Reshaping a minibinder against a hemerythrin-like protein

The surface this binder covers is a mostly helical patch, with adjoining loops, on a hemerythrin-like domain-containing protein from Burkholderiales. The binder is a 69-residue helical miniprotein. None of these designs was made or assayed; structures and binding outcomes alike are computed.

Target sequence: MSSQKAWPEAIPTTPFKVHEQIEYRVQGRILHTTARGPFKDIVEAIPPTITGFIQRLTQQGRWGQIVTFQQSALISPAALQNFAVYLKLRYKNQATKPVVALVFEADVEGGHLLAPEFLKCYLDASIQSQVFEHYANALLWVKAEISQFSTRLKWKDSYTIGDPAIDEQHRELFKRAVDVVAATSHEGQVISATRLFQYMRTHLSHEEELMRKLHYPDVEPHTREHQALLARLNTISLKIANENLVIADLEEFLGDRFLQHMETADTDLAQFAKATKSI

Starting binder: DDFDDFTLEEILEALDSPGFGDFNAAQFMREVIRENGITDDDDDDEETLELLRQQLRFVRDNAAAAAAR

A model of the two together, with the target as the first chain:
């Protein structure tokens, strides 16, 4: 077994200044950028090199950037045009582009005027982007968006089976799976995976107790499905502990295996429970 | 105007000239080209070449402004 260092929380968490007006900090799956206007020349707005950070983020899947403007967003037309050119060149051949939040808080000079212009630069480069007035909302949005590699981890109302308690637990399971993908460090992934596994165990025990109380005739095959689900999730949790997570495994688990269990076995249980209540 | 017909090879050659080589913007442009794998195989992509020409003009203008100061 190769000795893997713990996923470093400090893939540089210290601000990294690459230009007098631009600072970067990588934290987990998010490149945090502070940009202090006004911007007269593109030289002052172009980060000299962040290749190593971007390569690592791109190799590990979806990632995000939060660009927080400070002091001023004012920019010359020439500098803005060159920034648009830069974005198109930088991401021309990238397999994975970031989702980008642009933060213009109320005290940023010219923020209302220039926010649409900066947004246009990103959208024209085919970069998913959105403007925010508050950093906290930008952070929430970026975390949500980078957790969505496919719709397989996203809760849909069509997944409800008609038992409010079970439906709430199913929604929470999908949320906890998103937390694993959205974690910004190895330690965070391990914690989130542990919370997902513990909640799954609790949820499945709740269903097993319900089946017992109802004298459910199909308890044995339903319980065998539970055992298989827990075994698979434990395997995924071990991969996370060893820094070997393949996100497709979690997507397959939730979007295929668990969804099929919900749509068949849990739906049958919920229907049986309703019919039994009428007695 | 300037650099209108430059190929990728001519752009890279311009970036290596003494007039450009010491500026952060020129070094940044080289890193973007390398980082994104922009190579001779992309030479026929006229949109990409035009973007690179626009960037080269901007680097030149910044170099001239810095020298004037």
């Amino acid at each position: 077994m190769s000795s893997q260092k713990a996923w470093p929380e400090a893939i540089p968490t210290t601000p990294f200044k690459v230009h007098e007006q631009i600072e970067y900090r990588v934290q987990g799956r998010i490149l945090h950028t502070t940009a202090r206007g006004p911007f007269k020349d593109i030289v002052e707005a172009i980060p000299p090199t962040i290749t190593g950070f971007i390569q690592r983020l791109t190799q590990q899947g979806r990632w995000g950037q939060i660009v927080t403007f400070q002091q001023s967003a004012l920019i010359s037309p020439a500098a803005l045009q060159n920034f648009a050119v830069y974005l198109k060149l930088r991401y021309k051949n990238q397999a994975t582009k970031p989702v980008v939040a642009l933060v213009f808080e109320a005290d940023v000079e010219g923020g209302h005027l220039l926010a649409p212009e900066f947004l246009k630069c990103y959208l024209d480069a085919s970069i998913q982007s959105q403007v925010f007035e508050h950093y906290a909302n930008a952070l929430l949005w970026v975390k949500a968006e980078i957790s969505q590699f496919s719709t397989r981890l996203k809760w849909k109302d069509s997944y409800t089976i008609g038992d409010p308690a079970i439906d709430e637990q199913h929604r929470e399971l999908f949320k906890r799976a998103v937390d694993v993908v959205a974690a910004t460090s190895h330690e965070g992934q391990v914690i989130s995976a542990t919370r997902l596994f513990q909640y799954m165990r609790t949820h499945l025990s709740h269903e097993e107790e319900l089946m017992r109380k109802l004298h459910y005739p199909d308890v044995e095959p339903h319980t065998r499905e539970h055992q298989a689900l827990l075994a698979r999730l434990n395997t995924i949790s071990l991969k996370i502990a060893n820094e070997n997570l393949v996100i497709a495994d979690l997507e397959e688990f939730l979007g295929d295996r668990f969804l099929q269990h919900m749509e068949t076995a849990d739906t049958d249980l919920a229907q049986f429970a309703k019919a039994t209540k009428s007695i | 105007d300037d650099f209108d017909d430059f190929t990728l090879e001519e752009i890279l050659e311009a970036l290596d000239s003494p007039g450009f080589g010491d500026f952060n913007a020129a070094q940044f442009m080289r890193e973007v080209i390398r980082e994104n794998g922009i190579t001779d195989d992309d030479d026929d992509d006229e949109e990409t070449l035009e973007l690179l020409r626009q960037q080269l003009r901007f680097v030149r203008d910044n170099a001239a402004a810095a020298a004037a100061r």

The starting binder, which could not be placed reliably on the target, was the first working design. Swaps were carried forward only when they improved the prediction.

Round 1 set N36E, in binder helix 2, against the working design, and its predicted binding was inferior. Neither version docked convincingly, so no contact explained the difference.

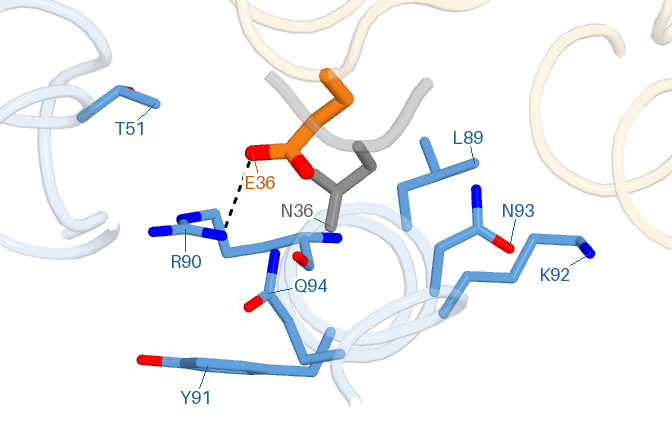
N36E near target Leu89, Arg90 and Asn93, with the old side chain gray, the new one orange and target residues blue. The close-ups each come from a single predicted structure, whose polar contacts are dashed; the text counts only contacts that most of the models share.

In round 2, F28Y/L51V/Q54N likely disfavored complex formation. It added a hydroxyl in helix 2 and shortened two side chains in helix 3, but with placement still uncertain, the cause stayed hidden.

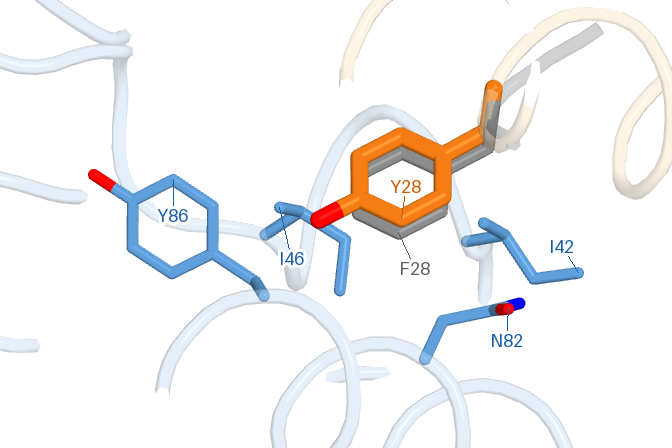
F28Y near target Ile42, Ile46, Asn82 and Tyr86, with the old binder laid onto the new pose.

In round 3, D22G/A25S/D44E was likely highly beneficial for binding relative to the working design. The binder now had a credible pose, with its Ser25, in helix 2, hydrogen-bonding to target Glu44 through both backbone and side chain. Binder Gly22, in a loop, and binder Glu44, in helix 3, made no lasting contact, though losing Asp22 may have eased charge repulsion or freed the loop. Credit could not be apportioned, and all three swaps were kept.

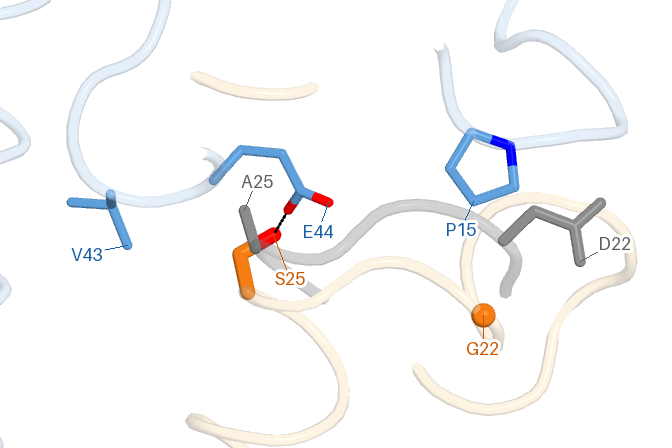
A25S and D22G near target Pro15, Val43 and Glu44, with the old binder laid onto the new pose.

In round 4, F23L/Q55M/N62R was predicted to enhance affinity over the working design. In helix 3, Met55 retained the glutamine's contacts with target Val85 and Leu89 and added Tyr86, plausibly a better match for that nonpolar patch. Arg62 replaced a glancing contact with a salt bridge to target Asp41 and packing against Glu44. In the loop, Leu23 kept target Glu44 but gave up Ile11 and Thr14, and the binder shifted, leaving target Trp7 and Lys92. These swaps went forward together.

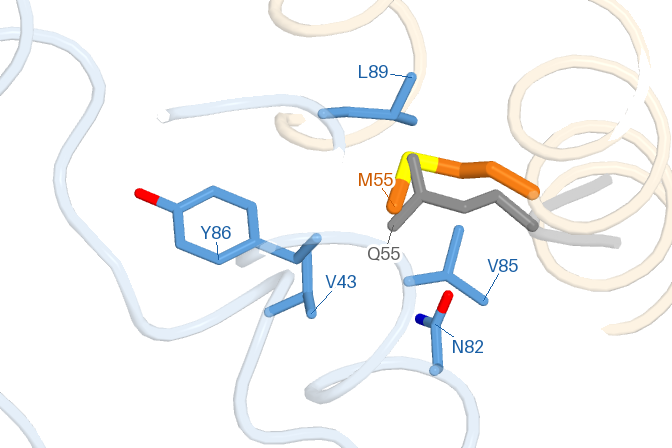
Q55M beside target Val85, Tyr86 and Leu89.

Round 5, F28E/E31Q/F58L, gave a binder likely much looser than the working design. Binder Phe28 had rested on target Tyr86, Leu89 and Arg90, Glu31 had hydrogen-bonded to target Thr51, and Phe58 had covered target Ala78, Gln81 and Asn82. The variant had no dependable pose, perhaps because helices 2 and 3 each lost an aromatic anchor.

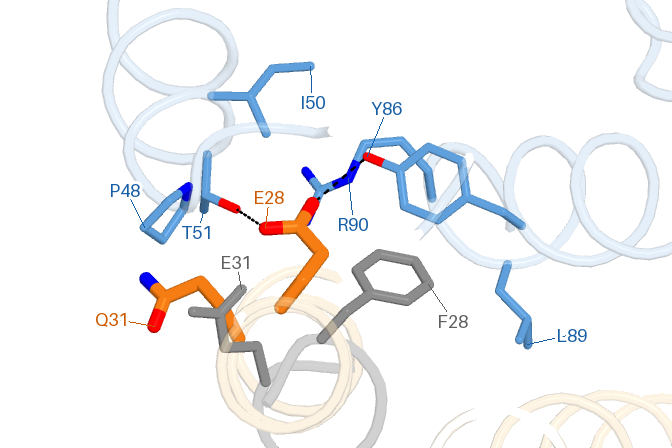
F28E and E31Q near target Thr51, Tyr86, Leu89 and Arg90.

Round 6 compared N36Q with the working design, and predicted binding was indistinguishable. The longer amide kept the hydrogen bond to target Asn93, leaned on that residue and reached the backbone of target Leu89. Exposed hydrogen bonds compete with water, which may be why this bought nothing. Asn36 stayed.

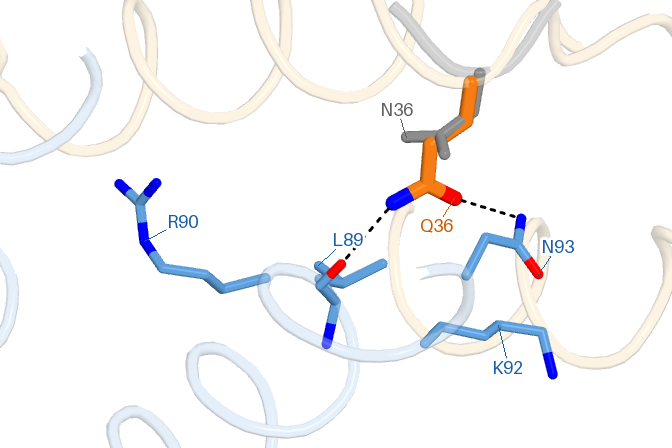
N36Q beside target Leu89, Arg90, Lys92 and Asn93.

In round 7, N36L/F58T/R62Y likely disfavored complex formation strongly. Leu36 traded the bond to target Asn93 for packing on Leu89 and Arg90, the small Thr58 lost target Gln81, and Tyr62 offered target Asp41 a hydrogen bond in place of a salt bridge. The binder also shifted, and its Asn24 lost hydrogen bonds to target Glu44. Any of these could have contributed.

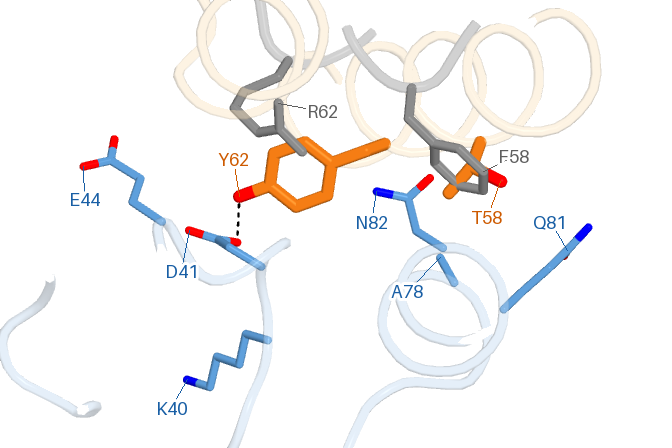
F58T and R62Y near target Asp41, Ala78, Gln81 and Asn82.

In round 8, N36E/F58V/R62G was likely very detrimental to binding relative to the working design. Glu36 still bonded to target Asn93, but Val58 reached only target Asn82, and Gly62 held nothing. Stripping side-chain bulk from this end of helix 3 seemed the likeliest cause.

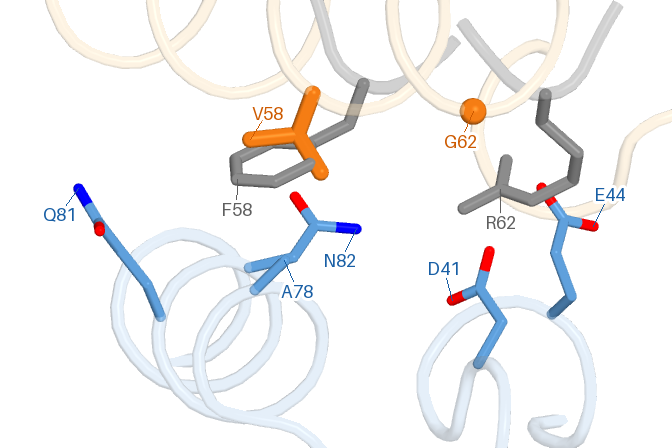
F58V and R62G near target Asp41, Glu44, Ala78 and Asn82.

In round 9, F28E alone was predicted to reduce affinity sharply compared with the working design. The glutamate found a hydrogen bond to target Tyr86 and a salt bridge to Arg90, but lost the ring's contact with Leu89, while binder Glu31 let go of target Thr51. Apparently the new polar pairs could not repay the lost packing and the cost of pulling a carboxylate from water.

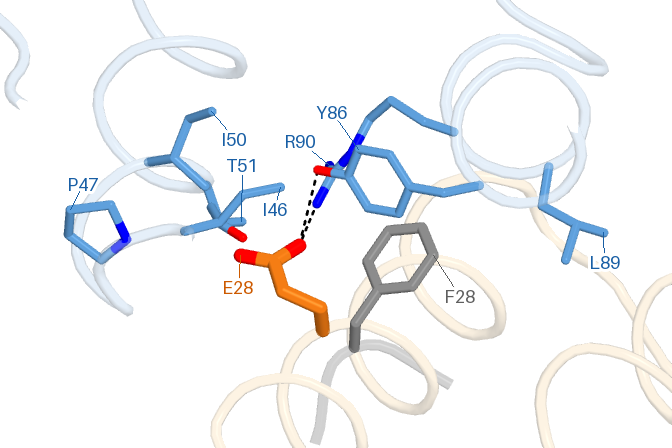
F28E beside target Tyr86, Leu89 and Arg90.

Round 10, N24L, left binding likely on par with the working design. At this helix 2 position, leucine gave up asparagine's side-chain bonds to the backbone of target Glu44 and Ile46, yet kept the main-chain bond to Glu44 and the packing on Glu44 and Pro48. Those retained contacts may have mattered more. The swap was not adopted.

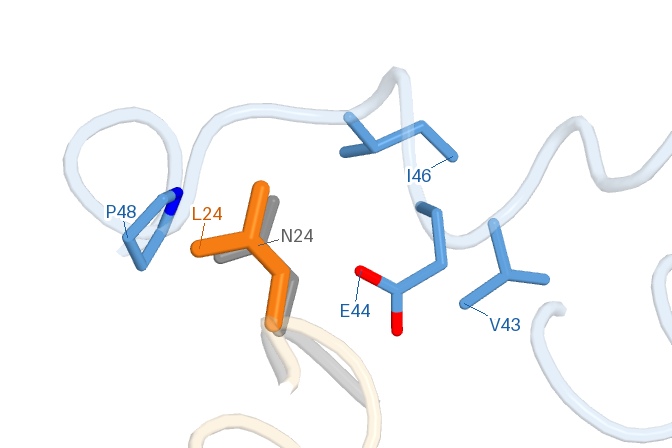
N24L beside target Glu44, Ile46 and Pro48.

Round 11 set F28M/T48D/F58H against the working design, and its modelled binding was inferior. In a shifted pose, Met28 touched only target Tyr86, while His58 bonded to target Asp41 and kept Asn82 but left Ala78 and Gln81. Asp48, in helix 3, turned a marginal contact into a salt bridge with target Lys92. Again, polar gains seemed not to cover the loss of phenylalanine packing.

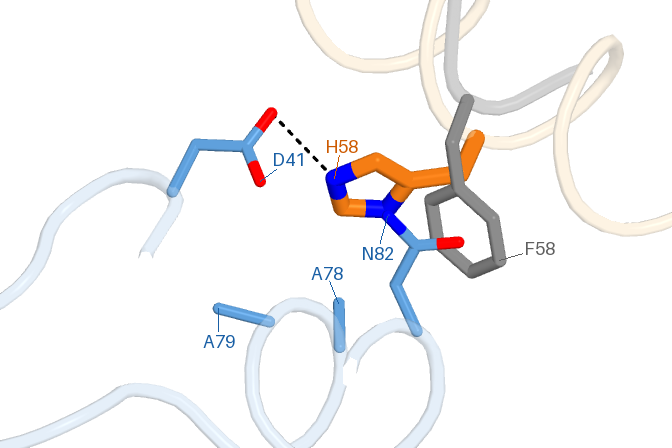
F58H near target Asp41, Ala78 and Asn82, with the old binder laid onto the new pose.

In round 12, Q27K/E47A/R62L likely left complex formation unaffected. Binder position 27 lost its contact with target Pro48, and position 47 its faint touch on target Lys92. Leu62 lay against target Asp41 and Glu44, suggesting that the salt bridge was dispensable if packing remained. The working design stood.

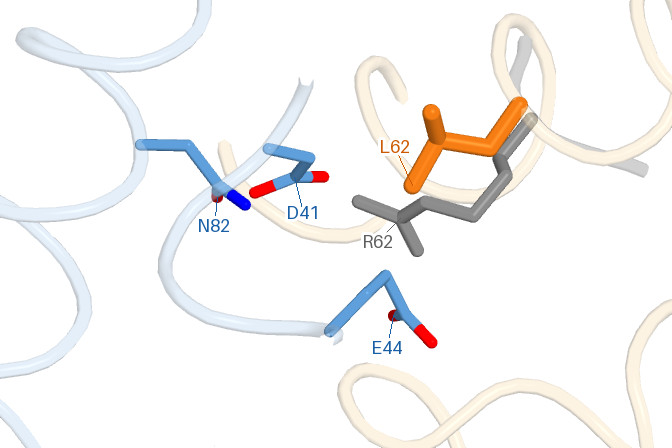
R62L beside target Asp41, Glu44 and Asn82.

In round 13, N36G/F58I/R62H was likely severely detrimental to binding. Gly36 lost the bond to target Asn93, Ile58 held only target Asn82, and His62 found no steady partner. The binder's Leu23 and Asn24 also lost contacts around target Glu44. Isoleucine's poor coverage hinted that position 58 needs reach as well as hydrophobicity.

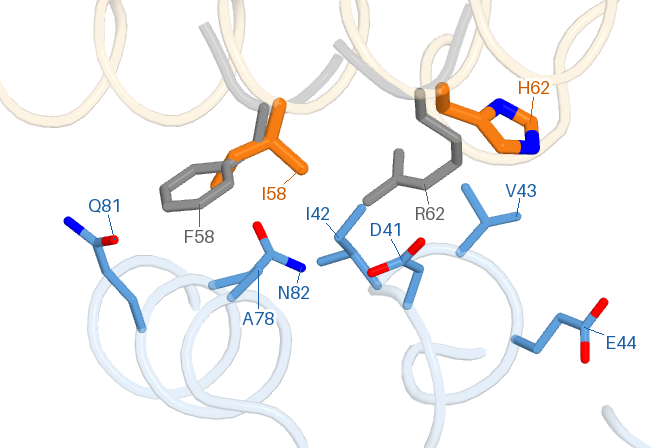
F58I and R62H near target Asp41, Glu44, Gln81 and Asn82.

In round 14, E46A was predicted to enhance affinity over the working design. Neither side chain at this helix 3 position engaged the target, so the effect was presumably indirect: alanine favors helices, and it removed a charge from a very acidic stretch. Binder Thr48, Met55 and Phe58 picked up target Lys92, Asn82 and Ala79, respectively, while Met55 left target Leu89 and Arg62 left target Glu44. The swap was kept.

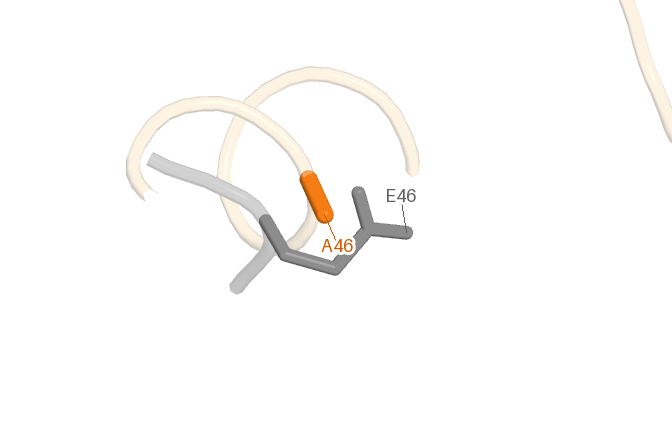
E46A, with no target residue close enough to draw.

Round 15, E35W/L51W/R62Y, gave a binder likely far looser than the new working design. Trp35, in helix 2, replaced a hydrogen bond to target Gln55 with packing there and on target Thr51. Trp51 met the same target residues as leucine had, Val85, Lys88 and Leu89, while Tyr62 kept target Lys40 but exchanged Asp41 for Phe16. The pose moved, possibly to accommodate the added bulk.

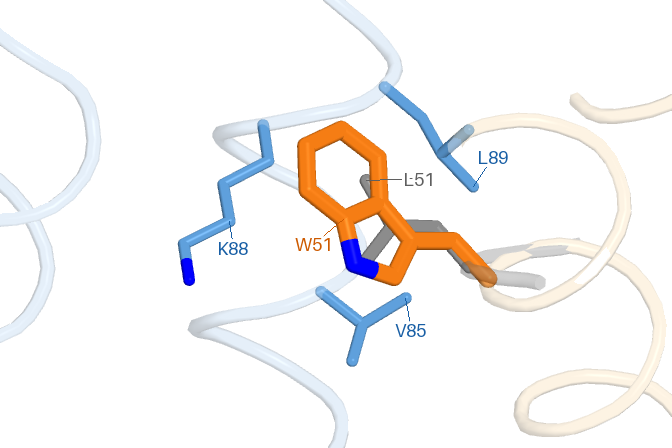
L51W near target Val85, Lys88 and Leu89, with the old binder laid onto the new pose.

Round 16 compared Q54Y with the working design, and computed binding was about the same. Glutamine had touched target Val85, and tyrosine spread onto Gln81 and Asn82 as well. The contacts did not reveal why wider coverage brought no gain, and binder Gln54 stayed.

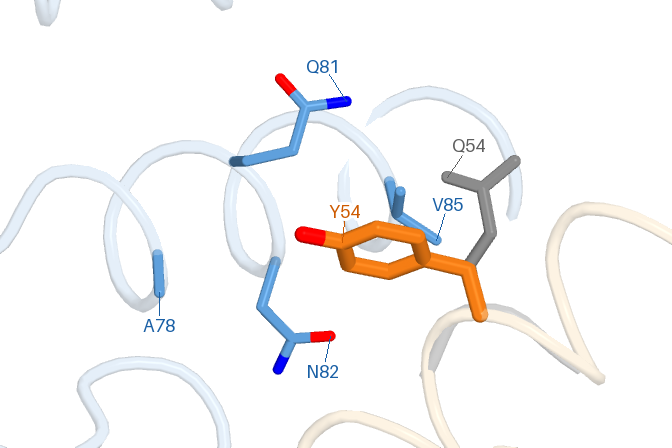
Q54Y beside target Gln81, Asn82 and Val85.

In round 17, L23F/L51V/F58Q likely disfavored complex formation heavily. Leu23 had lain on target Glu44, Leu51 on target Val85, Lys88 and Leu89, and Phe58 on target Asp41, Ala78, Ala79 and Asn82. The variant could no longer be placed reliably. Losing the ring at 58 was a natural suspect, though the other swaps could not be cleared.

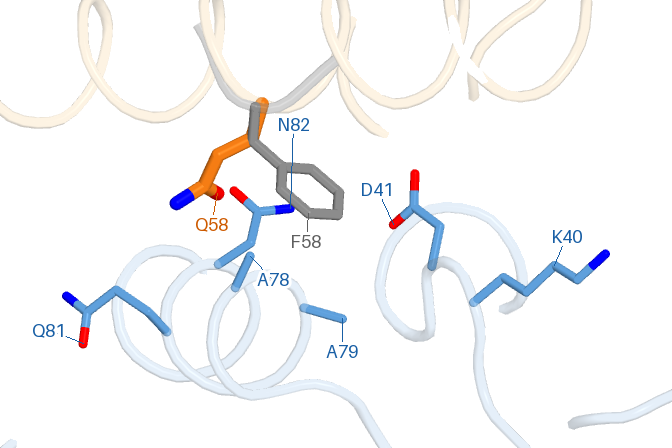
F58Q near target Asp41, Ala78, Ala79 and Asn82, with the variant laid onto the earlier design's pose.

The best design was that of round 14, carrying D22G/F23L/A25S/D44E/E46A/Q55M/N62R. It had a confidently modelled interface and was predicted to bind far better than the start.

Final binder: DDFDDFTLEEILEALDSPGFGGLNSAQFMREVIRENGITDDDDEDAETLELLRQMLRFVRDRAAAAAAR

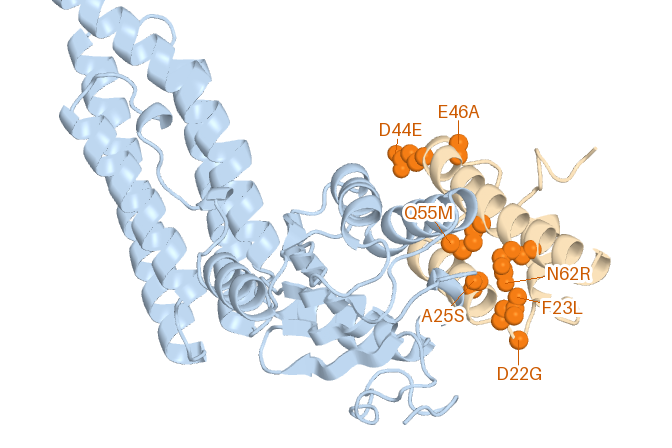
The whole final complex, with the target pale blue, the binder pale orange and side chains that differ from the start as orange spheres.

The predictions favor a binder that covers target Val85, Tyr86 and Leu89 with nonpolar side chains, here Phe28, Val32, Leu51, Leu52 and Met55. The evidence is cleanest for Phe28, where glutamate alone was very costly. They also favor Phe58 over target Ala78, Ala79 and Asn82: every variant replacing it fared worse, though none changed it alone. Beside this core, they favor hydrogen bonds to target Glu44 from the binder's backbone at 24 and 25 and from a small hydroxyl side chain at 25, with alanine over glutamate at the noncontacting position 46.

Binder positions 24, 36 and 54 look more forgiving, accepting leucine, glutamine and tyrosine, respectively. Position 62 accommodated arginine or leucine against target Asp41, whereas tyrosine, histidine and glycine appeared only in losing combinations. The predictions argue against trading either phenylalanine for smaller or polar residues, adding several bulky rings at once, or assuming that an extra hydrogen bond or salt bridge will pay for lost packing.